A nanobody against a helical site on a Bacteroidota RNA-binding protein

A threonine just past a glycine turn distinguished the site studied here, a largely helical surface on an RNA-binding protein from Bacteroidota. The binder was a nanobody, and residues are numbered sequentially along each chain, not by an antibody scheme.

Target sequence: MKAGNKVSLAEAIDTFIQENKLKPHIDAMRVTRLWEELMGKTIVKHTTSIHFKAGKLYLNFDAPALKNEMYYSRDKIKSLINTEMGEDVVKEVLIF

Starting nanobody: QVQLVESGGGLVQAGGSLRLSCAASGSISRITEMGWYRQAPGKQRDFLAVIDTIGITFYADSVKGRFTISRDNAKNTAYLQMNSLKVEDTAVYYCAAQLRRDPDKIYWGQGTQVTVSS

Predicted structure:
């Protein structure tokens, strides 16, 4: 346990930098985990790739019918994940 | 702790329709998906359809176009509308559900018999 009440200016700056460098990676991990938690095992099993970068969630599936269903549900997917994130981190959902 | 109860099975002539219901009760939290499976005598349990919390559906090829899954989240109930039934659809039909809090556990109903006569 560190002494918690006094953080040097250098430590505060470094913490801020680390948080800003890490946030995109943390967001990507959280978005990917939310996909797995919210969509259920069957949908996740048929998800062949999932990638989140720069506000874009990329999804691919092993069935054309599922791709079509997901394509028309893109706004629902975005809203579902952003609600659980508590902020609008997902700007666009892309089915490829 | 969670119970799934299927209903709506029975005897129907080929070409006919049935609607199955599956009501979840007990210590229910957020249900991530509900699905329907079937098992004919001497065969493995086959996937038919699944519906997730936002209404995305996925169907086995064998029933696509004839079966429709739907869900009432307020009632924790899933439905399977089965149209254009064939003798080969004869099976015990099982409801399945997954909860967000128990991601590795599938809850199963007891099953309901569907018999399609020619």
């Amino acid at each position: 346990m560190k002494a918690g009440n006094k953080v040097s200016l250098a430590e505060a700056i470094d913490t801020f930098i680390q948080e800003n460098k890490l946030k995109p990676h943390i967001d990507a991990m959280r978005v990917t985990r939310l996909w797995e938690e919210l969509m259920g095992k069957t949908i996740v099993k048929h998800t062949t790739s999932i990638h989140f970068k720069a506000g874009k969630l990329y999804l691919n599936f092993d069935a054309p019918a599922l791709k079509n269903e997901m394509y028309y549900s893109r706004d629902k997917i975005k809203s579902l994940i952003n609600t659980e994130m508590g902020e609008d981190v997902v700007k666009e959902v892309l089915i490829f | 702790q969670v119970q799934l109860v299927e209903s709506g099975g029975g005897l129907v002539q080929a070409g006919g329709s049935l609607r199955l219901s599956c009501a979840a009760s007990g210590s229910i939290s957020r249900i991530t998906e509900m699905g329907w499976y079937r098992q004919a005598p001497g065969k493995q349990r086959d996937f038919l359809a699944v519906i997730d919390t936002i209404g995305i559906t996925f169907y086995a090829d064998s029933v696509k176009g004839r079966f429709t899954i739907s869900r009432d989240n307020a009632k924790n109930t899933a439905y399977l509308q089965m149209n254009s039934l064939k003798v080969e659809d004869t099976a015990v039909y099982y409801c399945a559900a997954q909860l967000r809090r128990d991601p590795d556990k599938i809850y199963w109903g007891q099953g309901t018999q569907v018999t399609v006569s020619s």

In the starting model, the target's Thr42 lay against the nanobody's Glu33, Phe47 and Val50. CDR2 reached across the target's helices, while CDR1 and CDR3 formed salt bridges with its Glu37, Lys41 and Glu84. Each candidate was made by editing the best nanobody so far, called the template, and was compared with it. All structures and outcomes came from prediction, with nothing measured in an experiment.

The first candidate, Asp52→Tyr in CDR2, was predicted to be severely damaging. The aspartate had only grazed the target's Met39, and with tyrosine no reliable binding pose emerged. A large ring may not fit there.

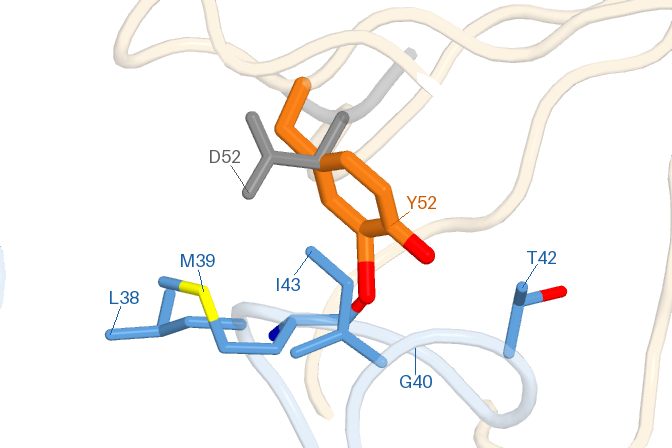
Asp52→Tyr near the target's Met39, Thr42 and Ile43, with the old side chain in gray, the new one in orange and target residues in blue. Each close-up shows one of several predicted models, with close polar atoms joined by dashes; the discussion ignores those that don't recur across predictions.

Val50→Met and Asp52→Glu in CDR2, combined with Gln98→Arg in CDR3, were predicted to be highly damaging. Met50 still met the target's Thr42 and Glu52 reached its Ile43, but Arg98 replaced a hydrogen bond to the backbone of target Lys41 with a positive charge near that lysine. The nanobody's Glu33 also lost its bond to the Thr42 backbone. Repulsion and crowding were both plausible, though neither was isolated.

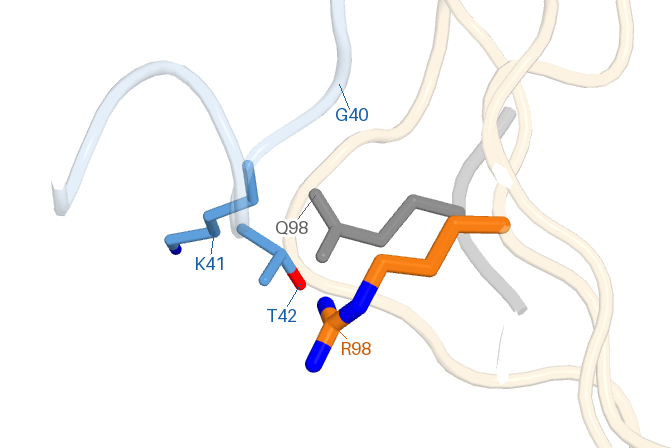
Gln98→Arg beside the target's Gly40, Lys41 and Thr42.

The next candidate carried Val50→Ile, Gly55→Ser and Ile56→Pro, all in CDR2, and the prediction was again of severe damage. Val50 had rested on the target's Thr42, Gly55 had brushed its Glu69, and Ile56 had covered its Glu69, Met70, Ser73 and Ile77. No credible pose remained. Removing a glycine and introducing a proline may have distorted the loop.

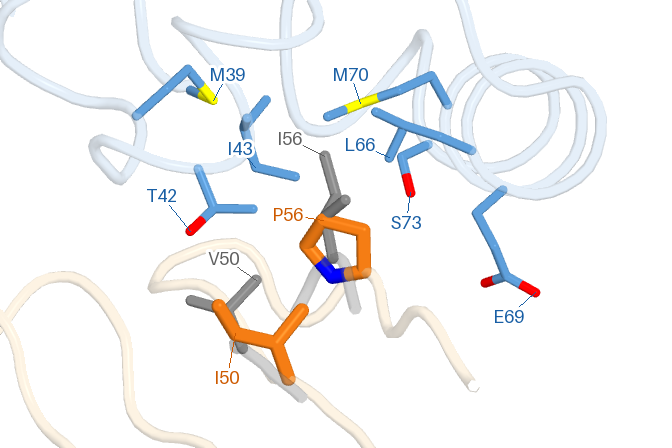
Ile56→Pro and Val50→Ile near the target's Thr42, Glu69, Met70 and Ser73.

Ile54→Met, also in CDR2, was predicted to be damaging. Methionine kept the target's Lys76 and Ile77 but exchanged its Leu80 for Met39, and the nanobody's Ile56 lost hold of Ile77. The branched isoleucine probably suited this helical face better than a flexible chain.

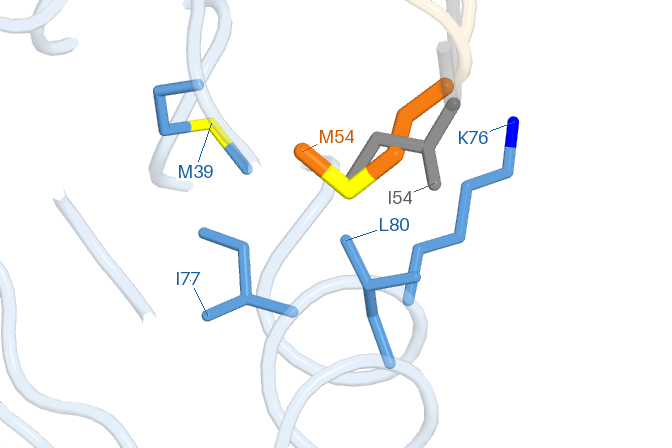
Ile54→Met among the target's Met39, Lys76, Ile77 and Leu80.

Together, Thr32→Ile in CDR1, Thr53→Leu in CDR2 and Arg100→Lys in CDR3 were predicted to be tolerated, with no clear change. Ile32 stayed on the target's Leu38, and Leu53 settled against its Leu80. Lys100 kept the salt bridge to target Glu84 but not that to Glu37. Gains and losses may have cancelled, and the starting design remained the template.

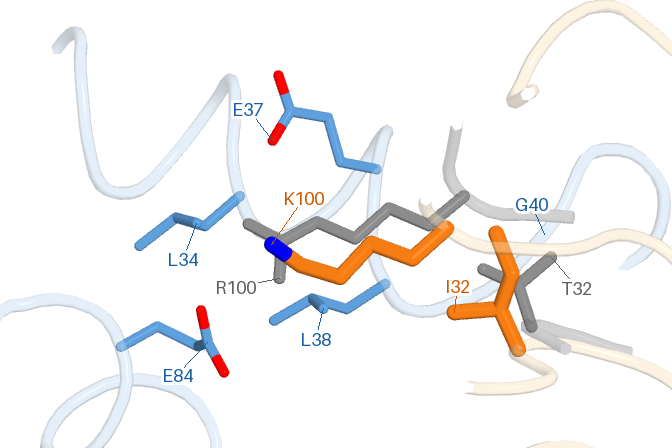
Arg100→Lys and Thr32→Ile near the target's Glu37, Leu38 and Glu84.

Thr32→Val alone was predicted to be advantageous. Both residues lay against the target's Leu38, but valine has a methyl group in place of threonine's hydroxyl, which presumably made a better neighbour for leucine without adding bulk. This candidate became the template.

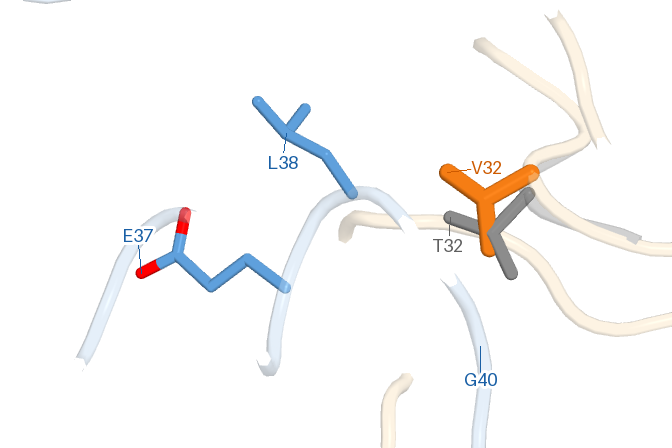
Thr32→Val beside the target's Glu37, Leu38 and Gly40.

For Thr53→Leu, Ile56→Val and Gln98→Val in combination, the predicted effect was advantageous. Leu53 pressed against the target's Leu38 and Leu80, which threonine had hardly reached. Val56 retained only target Met70, and Val98 gave up the hydrogen bond to target Lys41, whose backbone now bonded to the nanobody's Glu33. The binder's Ile54 shifted from Ile77 and Leu80 toward Met39 of the target. Better hydrophobic packing may have outweighed the losses, but no edit could be credited separately. All three entered the template.

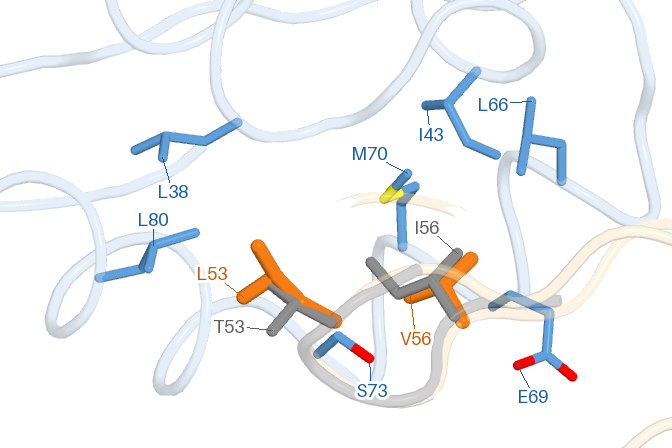
Ile56→Val and Thr53→Leu near the target's Leu38, Met70 and Leu80.

Glu33→Asp in CDR1 was predicted to be severely damaging. Glutamate had lain over the target's Gly40 and hydrogen-bonded to the backbone of its Lys41 and Thr42, as well as to the Thr42 side chain. Aspartate gave no dependable pose. With the same charge but one methylene fewer, it probably could not reach these partners.

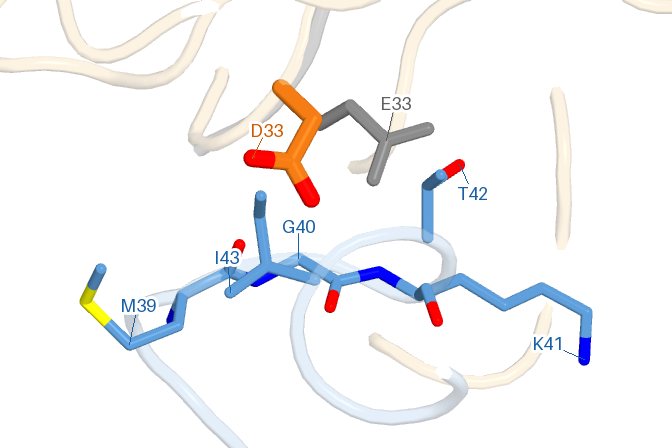
Glu33→Asp, laid onto the template's pose, beside the target's Gly40, Lys41 and Thr42.

Heavy damage was also predicted for Val50→Ser. Serine still touched the target's Thr42, while the nanobody's Phe58 gained contact with that threonine and lost target Ala63. These modest shifts did not explain so large an effect.

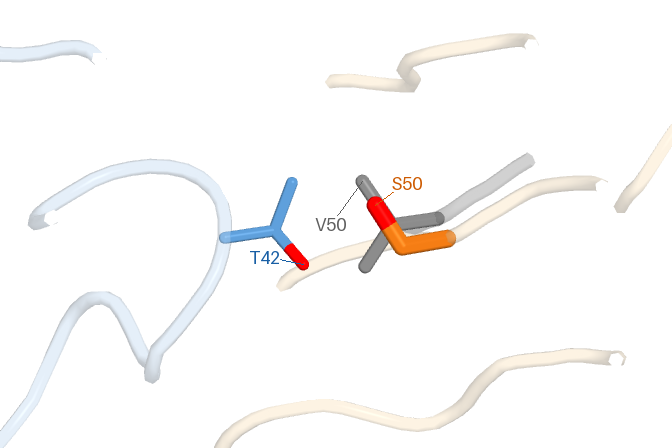
Val50→Ser beside the target's Thr42.

Asp52→Asn was predicted to be advantageous. Where aspartate had only skirted the target's Met39, Ile43 and Met70, asparagine lay against Met39 and hydrogen-bonded to its backbone. The nanobody's Val98 and Pro103 also gained contact with target Lys41 and Glu37, respectively. A neutral amide can donate a hydrogen bond and is easier to bury than a carboxylate, which probably accounted for the gain. The edit was carried forward.

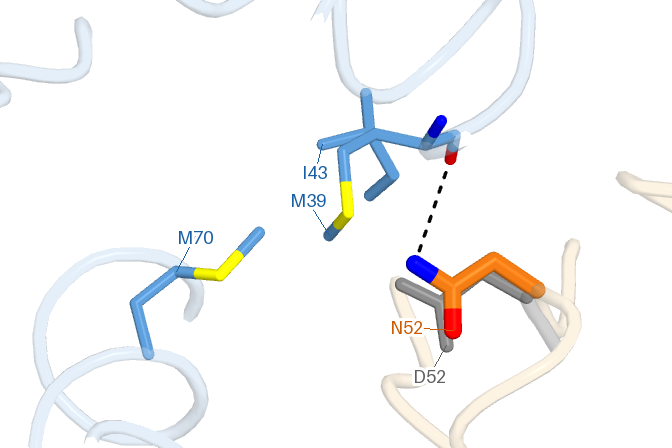
Asp52→Asn among the target's Met39, Ile43 and Met70.

The candidate with Phe58→Leu in CDR2 was predicted to be tolerated. Phenylalanine had spanned the target's His46, Ala63 and Leu66, whereas leucine kept only His46. A smaller hydrophobic group apparently sufficed, but it brought no gain and the template kept Phe58.

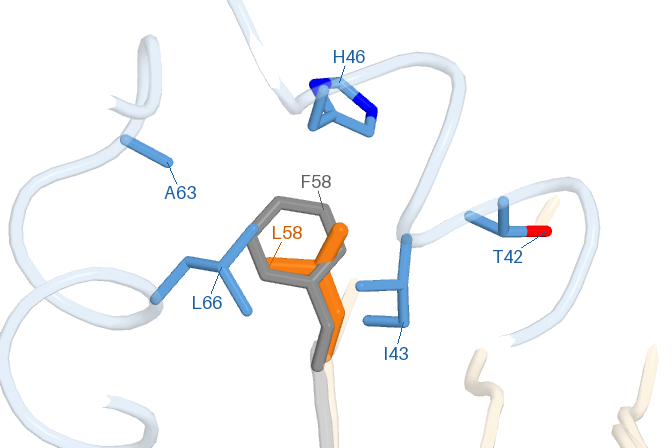
Phe58→Leu near the target's His46, Ala63 and Leu66.

Val50→Ser, revisited on the template containing Asn52, was predicted to be tolerated. As before, serine touched the target's Thr42, as did the nanobody's Phe58, but this time Phe58 kept target Ala63. Asn52, the only difference between the two backgrounds, may have steadied the loop enough to absorb the edit. Valine was retained.

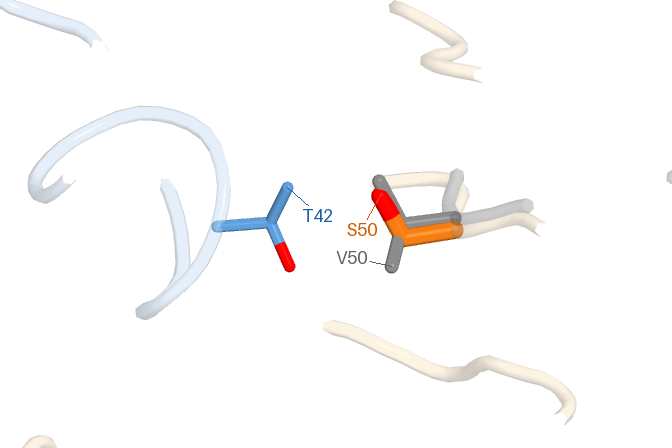
Val50→Ser in the Asn52 background, beside the target's Thr42.

Asn52→Phe was predicted to be highly damaging. The ring moved onto the target's Thr42 and Ile43, and the bond to its Met39 backbone disappeared. The nanobody's Glu33 also lost target Gly40 and its bonds to the Lys41 and Thr42 backbone. Together with the tyrosine result, this suggested that bulk at position 52 pushes the binder off the turn.

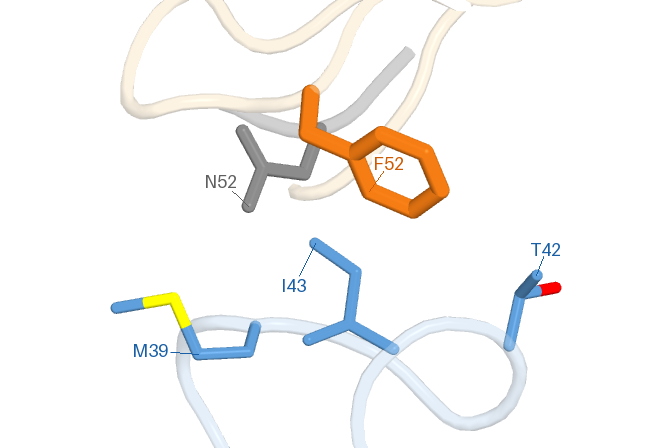
Asn52→Phe near the target's Met39, Thr42 and Ile43.

Leu53→Ile, with Arg100→Asn and Pro103→Tyr in CDR3, was predicted to be tolerated. Ile53 loosened its contact with the target's Leu38 and Leu80, and Asn100 lost the salt bridges to its Glu37 and Glu84. Tyr103 covered target Glu36 as well as Glu37. Either the ring compensated or the lost contacts mattered little, and the template was unchanged.

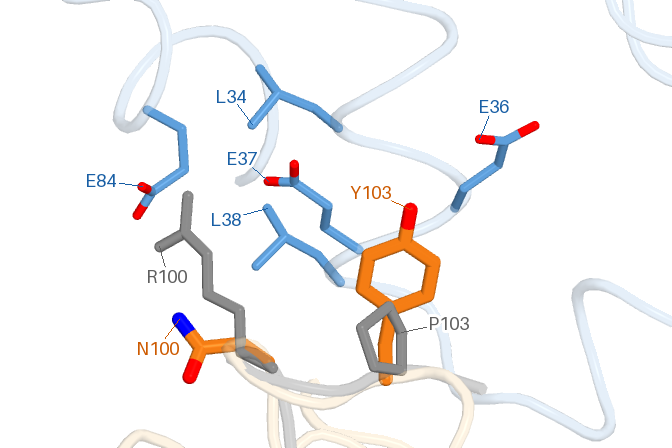
Pro103→Tyr and Arg100→Asn near the target's Glu36, Glu37, Leu38 and Glu84.

With Phe58→Gly, the predicted damage was large. Glycine made no lasting contact where the ring had covered the target's His46, Ala63 and Leu66, and the nanobody's Glu33 and Phe47 no longer packed against target Thr42. Since leucine had been accepted, the position seemed to need hydrophobic bulk, though not necessarily a ring.

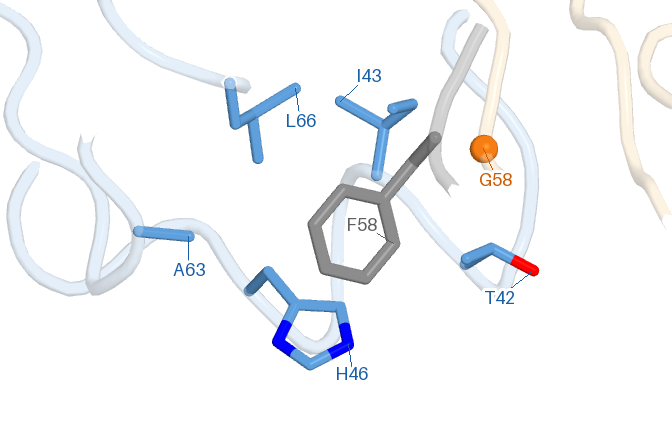
Phe58→Gly near the target's Thr42, His46, Ala63 and Leu66.

Glu33→Gln was predicted to be tolerated. Glutamine packed less against the target's Thr42 but preserved the contact with its Gly40 and the hydrogen bonds to Lys41 and Thr42. Set beside the aspartate result, this implied that reach mattered more than charge. Glutamate stayed in the template.

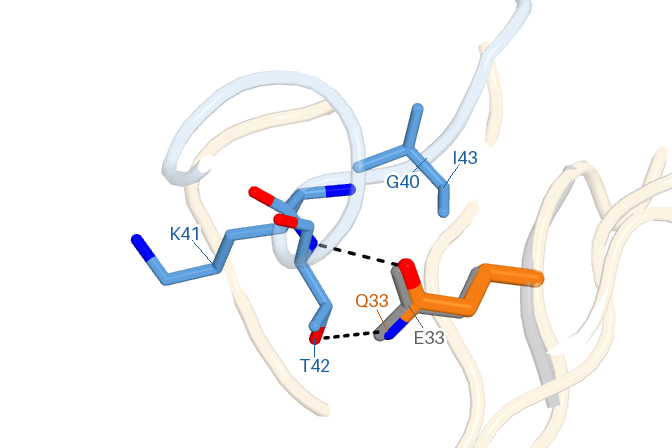
Glu33→Gln beside the target's Gly40, Lys41 and Thr42.

For Arg101→Tyr in CDR3, the prediction was of a tolerated edit with no clear effect. Arginine had made no persistent contact, and tyrosine merely brushed the target's Glu37, which the nanobody's Pro103 ceased to touch. The position appeared peripheral, and the edit was not kept.

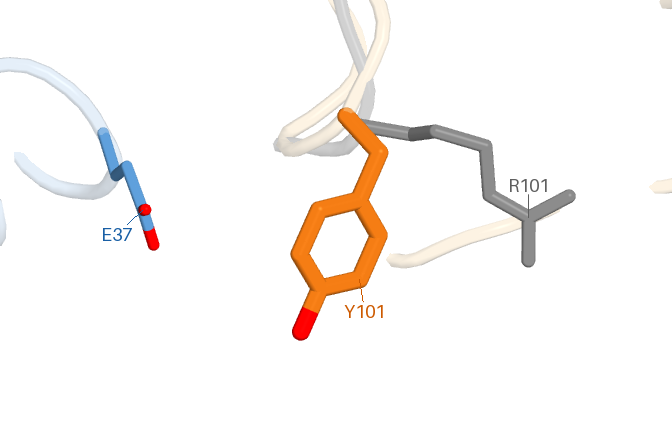
Arg101→Tyr near the target's Glu37.

The best design overall was the template carrying Thr32→Val, Asp52→Asn, Thr53→Leu, Ile56→Val and Gln98→Val. It was predicted to be far better than the starting nanobody, and its interface was modelled with confidence.

Final nanobody: QVQLVESGGGLVQAGGSLRLSCAASGSISRIVEMGWYRQAPGKQRDFLAVINLIGVTFYADSVKGRFTISRDNAKNTAYLQMNSLKVEDTAVYYCAAVLRRDPDKIYWGQGTQVTVSS

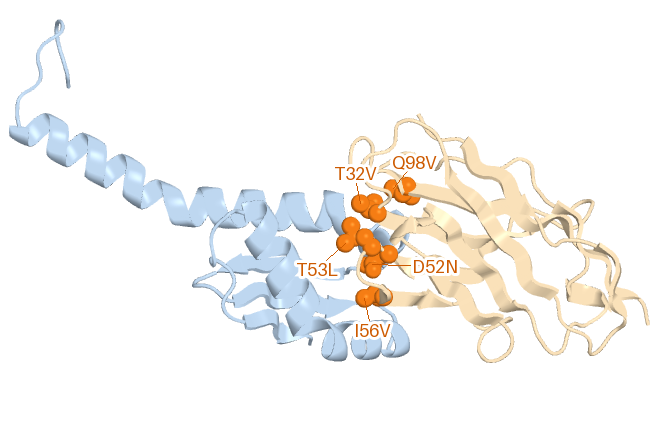
The final complex, with the target in pale blue, the nanobody in pale orange and the side chains that differ from the start as orange spheres.

The predictions favored a binder anchored by hydrogen bonds to the target's backbone from Met39 to Thr42. This called for glutamate or glutamine at binder position 33 and a small neutral amide, asparagine, at 52. Around that anchor they favored hydrophobic packing, with binder Val32 on target Leu38, Ile54 near Met39 and Lys76, and phenylalanine or leucine at 58 against His46. Valine was the safer choice at binder position 50, since tolerance of serine depended on the background. Binder Leu53, Val56 and Val98 were supported only as a group, and the salt bridges of Arg100 appeared replaceable, at least alongside other edits. The models argued against shortening position 33, placing an aromatic ring at 52, methionine at 54 and glycine at 58. Less certainly, because they were tried only in combinations, they also disfavored proline at 56 and a positive charge at 98, facing the target's Lys41.